Mutations in a minibinder against a YubB domain protein

The target is the YubB ferredoxin-like domain-containing protein from Methylobacterium.

Target sequence: MGAMTTIRMALSGEAGDIDAFLAAHVRPASGGGHTLDFDTLLACDHSRSWEGMYEAWGCRSHGWDFEVVTRIPTTVELRFEVKGAEARAEPVLAEIARRYPGLFGTFAMVPDTETWAAQGLLHEGKLHLQEAEWTEAMYALVEGHAYGEAPGEED

Starting binder sequence: MEPRAMTDAEKAALRAFLRDFARGEATLEQFAIVHRMVPEDPDRDFYAYFREIYDSGDPADEAIRREFR

Predicted structure:
């Protein structure tokens, strides 16, 4: 189908803003779990199939397998996956920054192709993204388990 | 129980990361250290210190001010 990119992000700010973000953009998925719904962030021309998604969102999917990794009132750590060749969901991340300027964020991402990585910040309404080299350390930070270990072994 | 103040090592790591990030030179190791601080900082002391660096008049931080203004 296409490559998948895993994105891990931590957001910090007012508890009301964290609550609003999660309530507005996270939905149950039909097979269980959750989805980060990009239609709630950026309008997409769904009549044009995946070309419309790439133009609007910088990827070919919503945020699949959305998960809250850690939560306290003022901070949430979350992860999701997006689909597409070199998909970074950059327009989506920029819109999160713009809509929630009171949230500070850090994020990193790795594709399953292991050919690139990226890291960055959400700060005062702006996205700051830098390309990085893929390493096993970056993989472990983003995926939450060491490279070469099966997902879900952590308990 | 009590909010933990940032150590001198943590402050140095954040400052080094922000300077190097502003130049496009931040390493993955620097990023990982900073990223881990965010979920462990309920009182947002890390963010407050980032704001102090960002708002300072220190000439050494000029790249930070330019990047994040």
């Amino acid at each position: 189908m296409g490559a998948m990119t895993t994105i891990r992000m931590a957001l910090s700010g007012e508890a009301g803003d964290i609550d609003a973000f999660l309530a507005a953009h996270v939905r149950p998925a039909s097979g269980g779990g959750h989805t980060l719904d990009f239609d709630t962030l950026l309008a997409c021309d769904h009549s044009r199939s995946w070309e419309g998604m790439y133009e609007a969102w910088g990827c070919r999917s919503h945020g699949w397998d959305f998960e809250v990794v850690t939560r306290i009132p003022t901070t949430v750590e979350l992860r999701f996956e997006v689909k597409g060749a070199e998909a970074r969901a950059e327009p989506v991340l920029a819109e999160i920054a713009r809509r929630y300027p009171g949230l500070f964020g850090t994020f990193a991402m790795v594709p399953d192709t292991e050919t690139w990585a990226a890291q960055g910040l959400l700060h005062e309404g702006k996205l700051h993204l830098q390309e990085a080299e893929w390493t096993e350390a970056m993989y472990a930070l983003v995926e939450g388990h060491a490279y070469g270990e099966a997902p879900g072994e952590e308990d | 129980m009590e909010p933990r103040a940032m150590t001198d090592a943590e402050k140095a790591a954040l400052r080094a990361f922000l300077r190097d990030f502003a130049r496009g030179e931040a390493t993955l190791e620097q990023f990982a250290i900073v990223h881990r601080m965010v979920p462990e900082d309920p009182d947002r002391d890390f963010y407050a210190y980032f704001r102090e660096i960002y708002d300072s008049g220190d000439p050494a931080d000029e790249a930070i001010r330019r990047e994040f203004r």

All structures and binding outcomes here are computed predictions, not laboratory measurements.

1. Where does the binder's Phe17→Tyr variant land relative to its parent, the starting design? Above it, in predicted binding. This helix 1 ring still lies against the target's Leu121, and it adds a hydrogen bond to Gln119. The new hydroxyl probably explains the gain, and the variant becomes the parent.

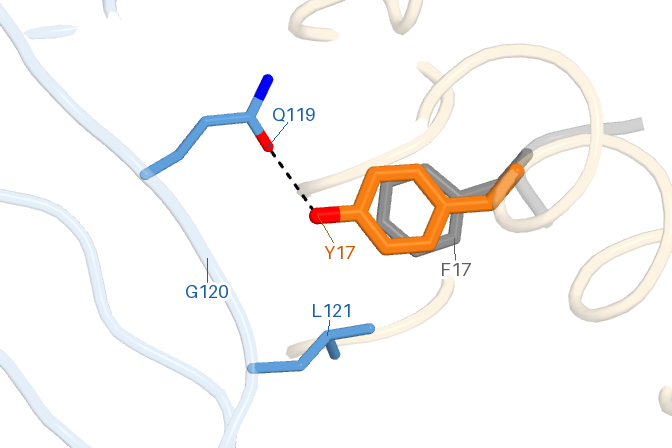
Phe17→Tyr beside target Gln119, Gly120 and Leu121, with the old side chain gray, the new one orange and target residues blue. The close-ups each come from a single predicted structure, whose polar contacts are dashed; only those that persist from model to model count as bonds in the text.

2. Can I order Ala26→Phe without worrying about losing binding? No, binding is predicted to drop. The loop alanine only grazes the target's Gln119 and Gln130, and with phenylalanine the complex cannot be placed reliably. A rigid, nonpolar ring may suit this polar edge poorly. Ala26 stays.

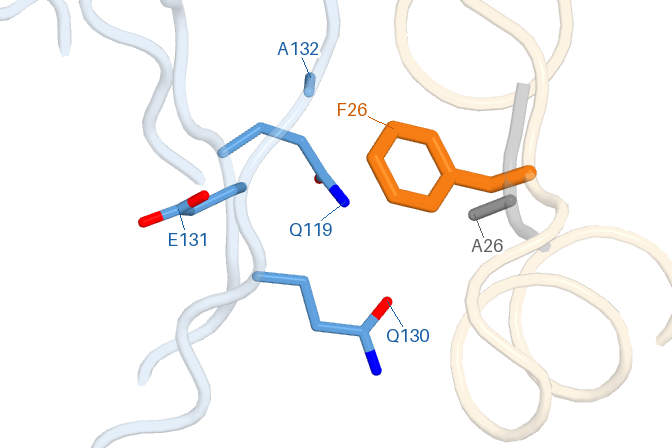
Ala26→Phe near target Gln119, Gln130, Glu131 and Ala132.

3. Does Phe31→Gln weaken or strengthen the binder's grip? It greatly weakens the predicted grip. From helix 2, Phe31 nestles against the target's Thr106, Phe107, Ala108, Gln119 and Leu141. Glutamine gives no dependable binding arrangement, probably because a polar amide cannot replace a ring on this largely nonpolar patch. Phe31 is kept.

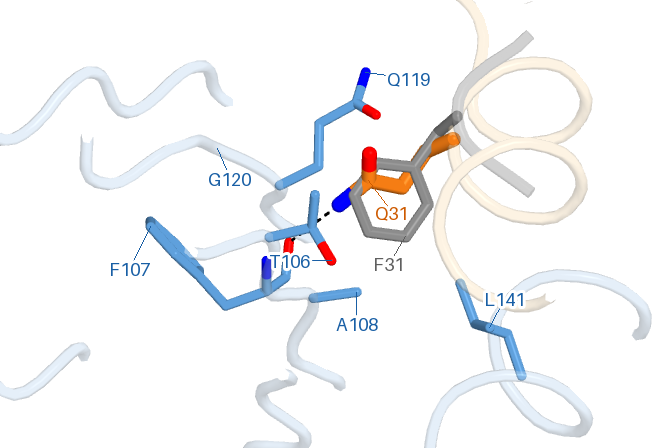
Phe31→Gln among target Thr106, Phe107, Ala108, Gln119 and Leu141.

4. If the parent acquires Phe21→Glu, which way does binding move? Sharply downward, the prediction says. Phe21 in helix 1 covers the target's Gly120, His128, Leu129 and Gln130, with a backbone hydrogen bond to Gln130. The variant's placement is uncertain, suggesting that these strands need a broad nonpolar cover. The mutation is dropped.

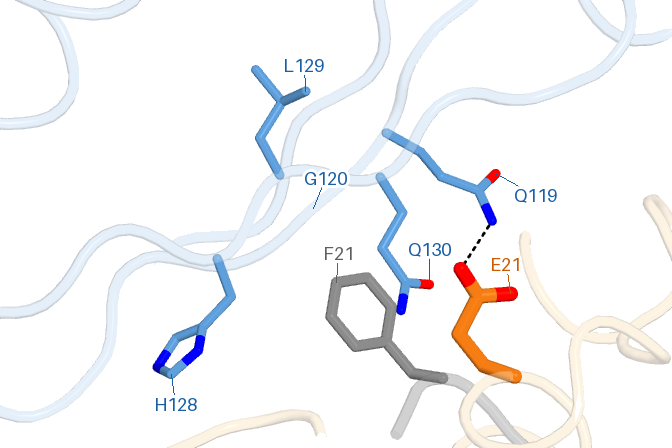
Phe21→Glu beside target Gly120, His128, Leu129 and Gln130.

5. Is binding worse or better with Pro42→Ala? Worse, as modelled. The loop proline rests on the target's Ile72, whereas alanine hardly reaches Ile72 or Thr74. Losing the ring may cost both packing and loop stiffness, so Pro42 remains.

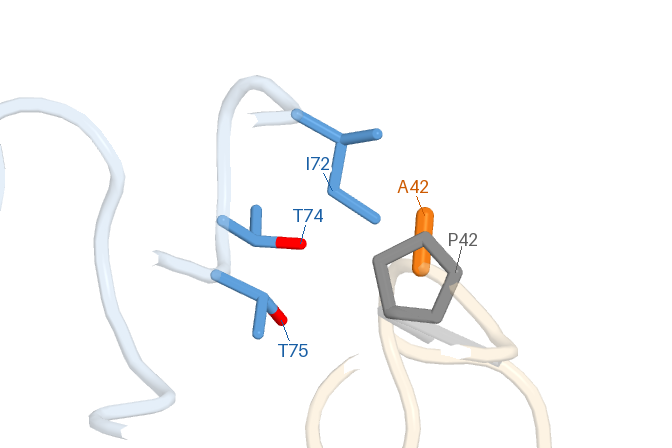
Pro42→Ala near target Ile72, Thr74 and Thr75.

6. Would Phe31→Ser/Val34→Glu be a gain or a loss for binding? A large predicted loss. In helix 2, serine removes the ring from the target patch around Phe107, while glutamate puts a charge where valine brushes the target's Thr106. No reliable complex emerges. Step 3 suggests that losing the ring could be enough, but the two effects are not separated. Neither mutation is kept.

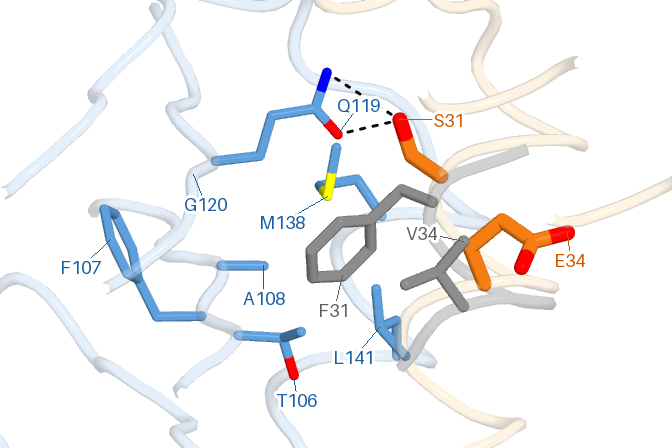
Phe31→Ser/Val34→Glu with target Thr106, Phe107, Ala108, Met138 and Leu141.

7. Where does the Ala60→Leu variant land relative to the parent? Below it, in computed binding. Neither residue at this loop position holds a contact with the target. Elsewhere, the binder's Tyr47 loses its packing against the target's His123 and its hydrogen bonds to the backbone of Pro101 and Glu124. The effect seems indirect, and the contacts do not show how it arises. Ala60 stays.

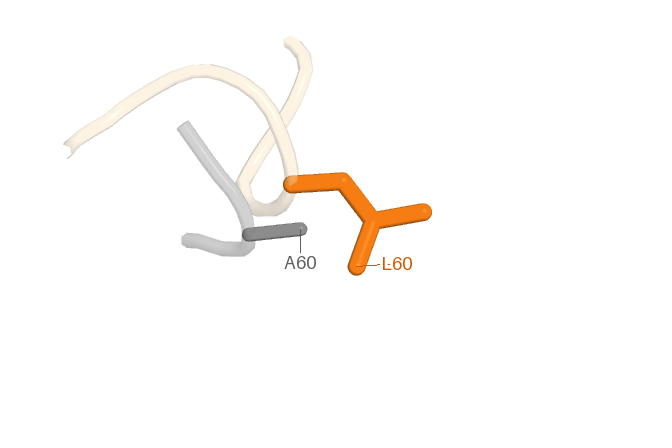
Ala60→Leu, with no target residue close enough to draw.

8. Can I order Asp43→Val without worrying about losing binding? Yes, binding is expected to improve. Aspartate in helix 3 has no lasting target contact, while valine leans on the target's Glu14, so removing a negative charge near that glutamate may help. The binder's Met1 also gains contacts with target Thr70, Ile72 and Thr75, although Phe21 leaves target Leu129 and Val38 leaves target Ala10 and Ser12. This variant becomes the parent.

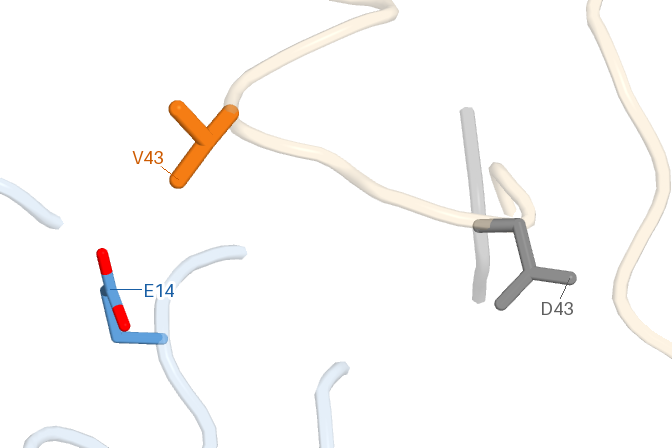
Asp43→Val beside target Glu14, with the old binder laid onto the new pose.

9. Does Asp41→Ile weaken or strengthen the binder's grip? It strengthens the modelled grip. This loop position goes from having no stable contact to making a backbone hydrogen bond with the target's Ser12. The binder's Val38 now meets target Ala10, Leu11 and Ser12, while Met1 gives up its contacts from step 8. Since the new bond uses the backbone, isoleucine may act by reshaping the loop. It is carried forward.

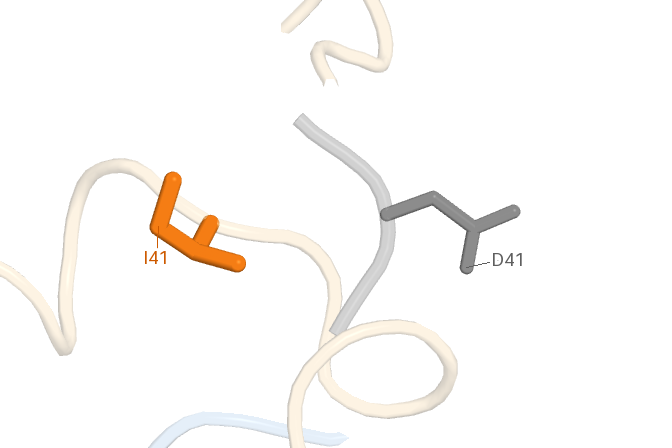
Asp41→Ile, with the old binder laid onto the new pose and no target residue near enough to draw.

10. If the parent acquires Pro39→Leu, which way does binding move? Probably nowhere, as the prediction stays about flat. Proline in helix 2 skims the target's Ile72 and Thr75, while leucine settles against Ala10, Thr75 and Glu77. Losses elsewhere may offset this: the binder's Val38, Val43 and Tyr47 let go of target Thr106, Phe104 and Pro101, respectively. The parent keeps Pro39.

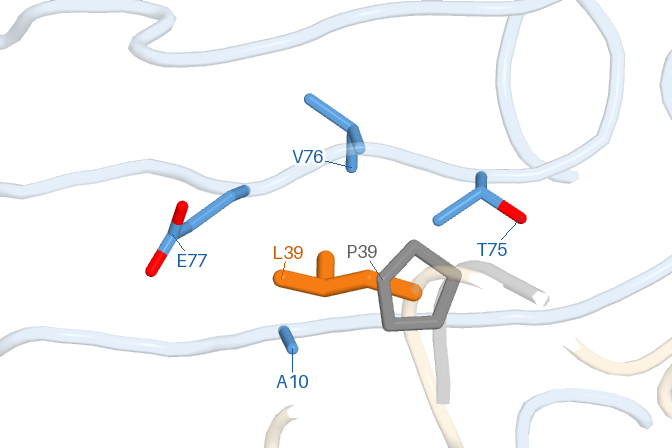
Pro39→Leu near target Ala10, Thr75, Val76 and Glu77.

11. Is binding worse or better with Phe21→Asn? Far worse, by prediction. The ring over the target's Gly120, His128 and Gln130 is gone, and the binder finds no trustworthy placement. A neutral amide fares badly just as glutamate does in step 4, which points to the missing ring more than to charge. Phe21 stays.

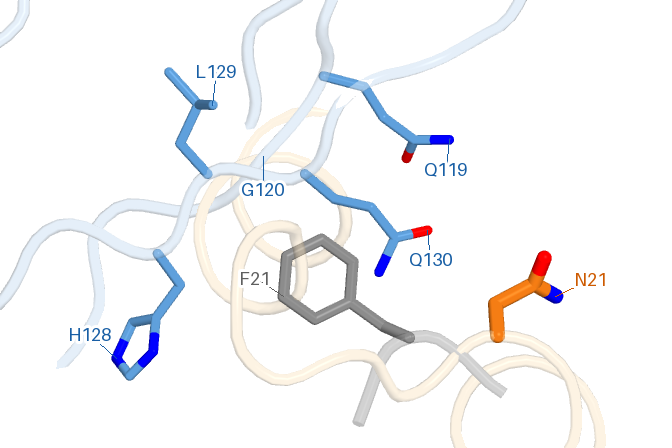
Phe21→Asn laid onto the parent's pose, beside target Gly120, His128 and Gln130.

12. Would Tyr17→Asn be a gain or a loss for binding? A large computed loss. Tyrosine hydrogen-bonds to the target's Gln119 and lies against Leu121, while asparagine, probably too short, sustains neither contact. The binder's Val34 picks up target Phe104, apparently without making up the difference. Tyr17 is retained.

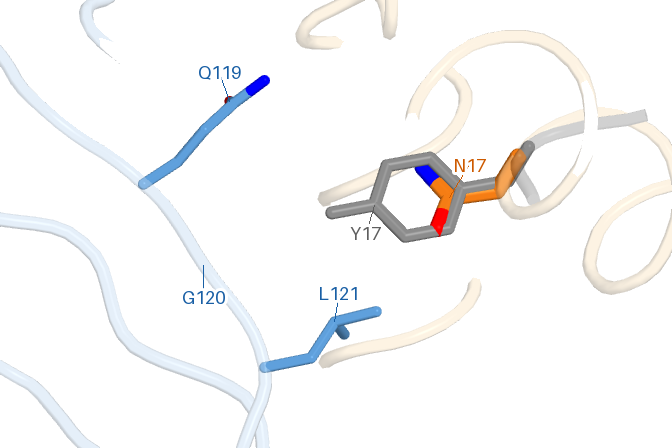
Tyr17→Asn near target Gln119, Gly120 and Leu121.

13. Where does the Phe46→Tyr variant land relative to the parent? About on par, in predicted binding. Either ring in helix 3 sits against the target's Phe104, and the hydroxyl gains no target partner. The binder's Tyr54 loses its hydrogen bond to target His123 at little apparent cost. The parent is unchanged.

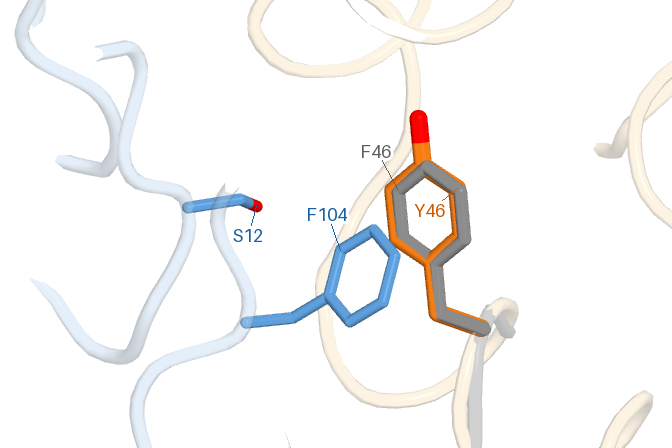
Phe46→Tyr beside target Ser12 and Phe104.

14. Can I order Phe46→Met without worrying about losing binding? No, binding is expected to fall. Methionine still reaches the target's Phe104, but the binder's Val38 loses target Leu11, Ser12 and Thr106. Since tyrosine is tolerated, an aromatic ring may brace this region better than a flexible chain does. Phe46 remains.

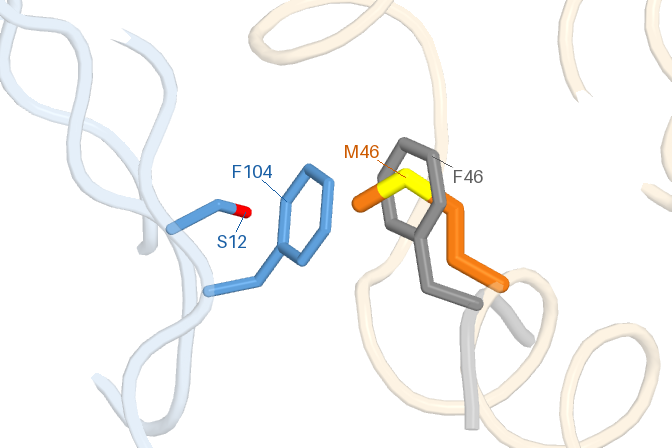
Phe46→Met beside target Ser12 and Phe104.

15. Does Ala26→Glu weaken or strengthen the binder's grip? Neither, as the predicted grip is essentially unchanged. Glutamate makes fuller contact than alanine with the target's Gln119 and Gln130 and hydrogen-bonds to Gln119, which the binder's Phe21 now also touches. A flexible polar chain seems to fit better than the ring of step 2, though the cost of shedding water may cancel the new bond. Ala26 is kept.

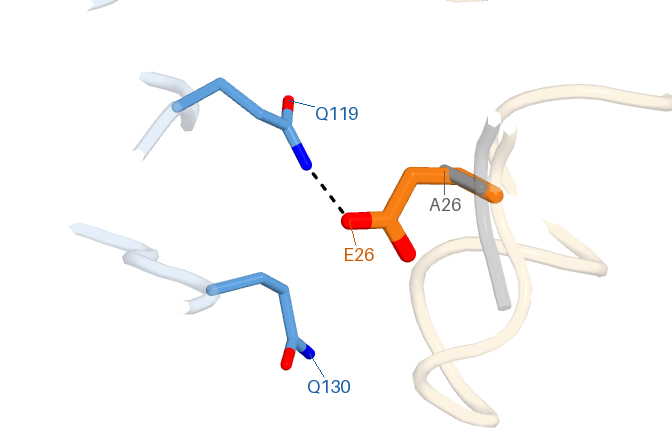
Ala26→Glu near target Gln119 and Gln130.

16. If the parent acquires Tyr54→Leu/Glu67→Tyr, which way does binding move? Downward, as modelled. Leu54 in helix 3 loses tyrosine's hydrogen bond to the target's His123. Tyr67 in helix 4 keeps glutamate's packing against target His128 but not its hydrogen bond. The binder's Phe68 also leaves His123, while Phe21 gains target Gln119. Either lost bond could matter, and the pair is set aside.

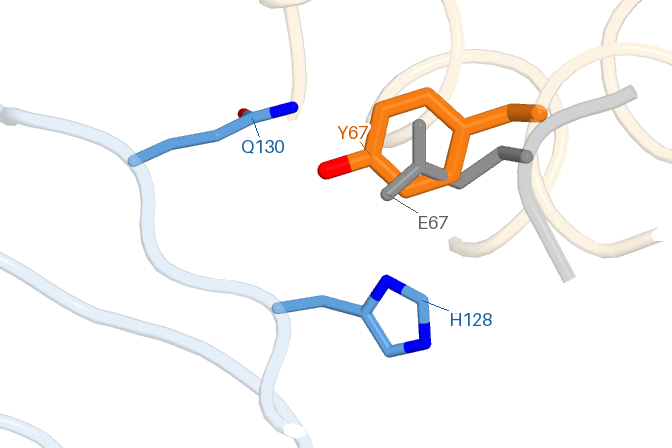
Glu67→Tyr beside target His128 and Gln130.

17. Is binding worse or better with Gly24→Tyr? Much worse, in the prediction. This loop glycine lies just within reach of the target's Gln130, and tyrosine leaves the complex poorly defined. The loop may need glycine's backbone freedom, or there may be no room for a ring. Gly24 stays.

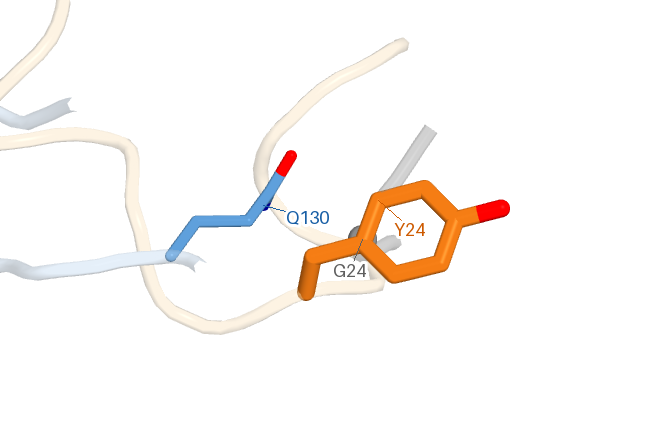
Gly24→Tyr laid onto the parent's pose, near target Gln130.

18. Would Glu10→Asp/Tyr47→His be a gain or a loss for binding? A predicted gain. Position 10 in helix 1 has no persistent target contact either way. Tyr47 in helix 3 hydrogen-bonds to the target backbone at Pro101, Gly102 and Leu103 and lies against Gly102, Phe104, His123 and Glu124. Histidine keeps only the Gly102 bond, while the binder's Phe21 gains target Gln119. These contacts do not readily explain the improvement, and neither mutation can be credited alone. Both are kept.

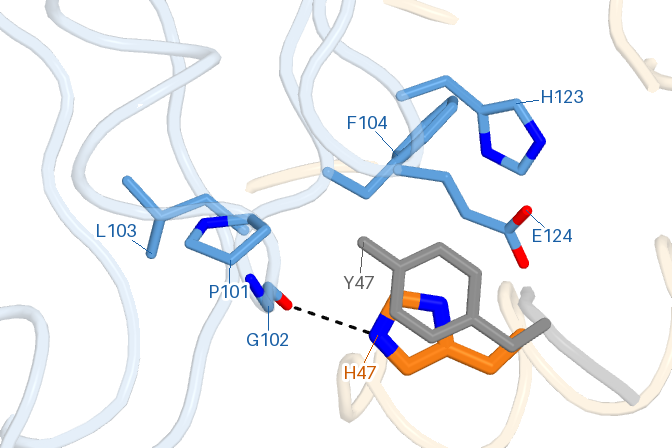
Tyr47→His among target Pro101, Gly102, Leu103, Phe104, His123 and Glu124.

The best design overall carries Glu10→Asp/Phe17→Tyr/Asp41→Ile/Asp43→Val/Tyr47→His and is predicted to bind far better than the start.

Final binder sequence: MEPRAMTDADKAALRAYLRDFARGEATLEQFAIVHRMVPEIPVRDFHAYFREIYDSGDPADEAIRREFR

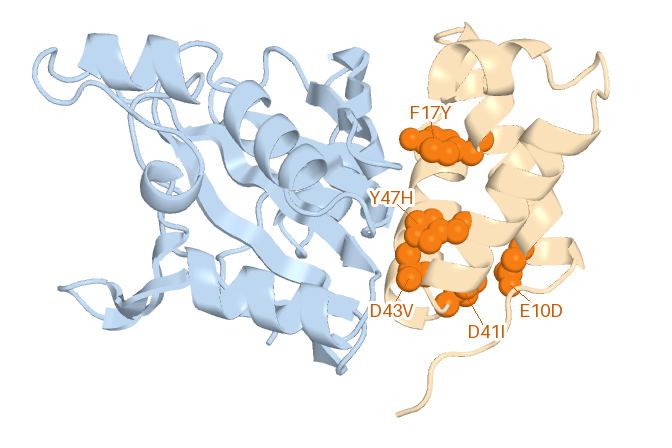
The whole final complex, with the target pale blue, the binder pale orange and side chains that differ from the start as orange spheres.

Against this target, the predictions favor aromatic binder side chains laid across the strands: Phe31 on the patch around target Phe107, Phe21 over target Gly120 and His128, Tyr17 reaching target Leu121 and Gln119, and phenylalanine or tyrosine at 46 against target Phe104. The binder's Leu28, Val38, Phe50 and Phe68 add packing, and His35 hydrogen-bonds to target Glu77 and Thr106, though no step tests these five positions.

Around that core, the predictions favor isoleucine at binder position 41 and valine at 43 over aspartate, with Pro42 between them, and His47 together with Asp10. They also favor keeping Tyr54 and Glu67 as hydrogen-bond partners for the target's histidines. They count against replacing the rings at 17, 21 or 31 with smaller polar side chains, adding rings at 24 or 26, and putting leucine at 60. Extra contacts alone, as with Leu39 or Glu26, need not improve predicted binding.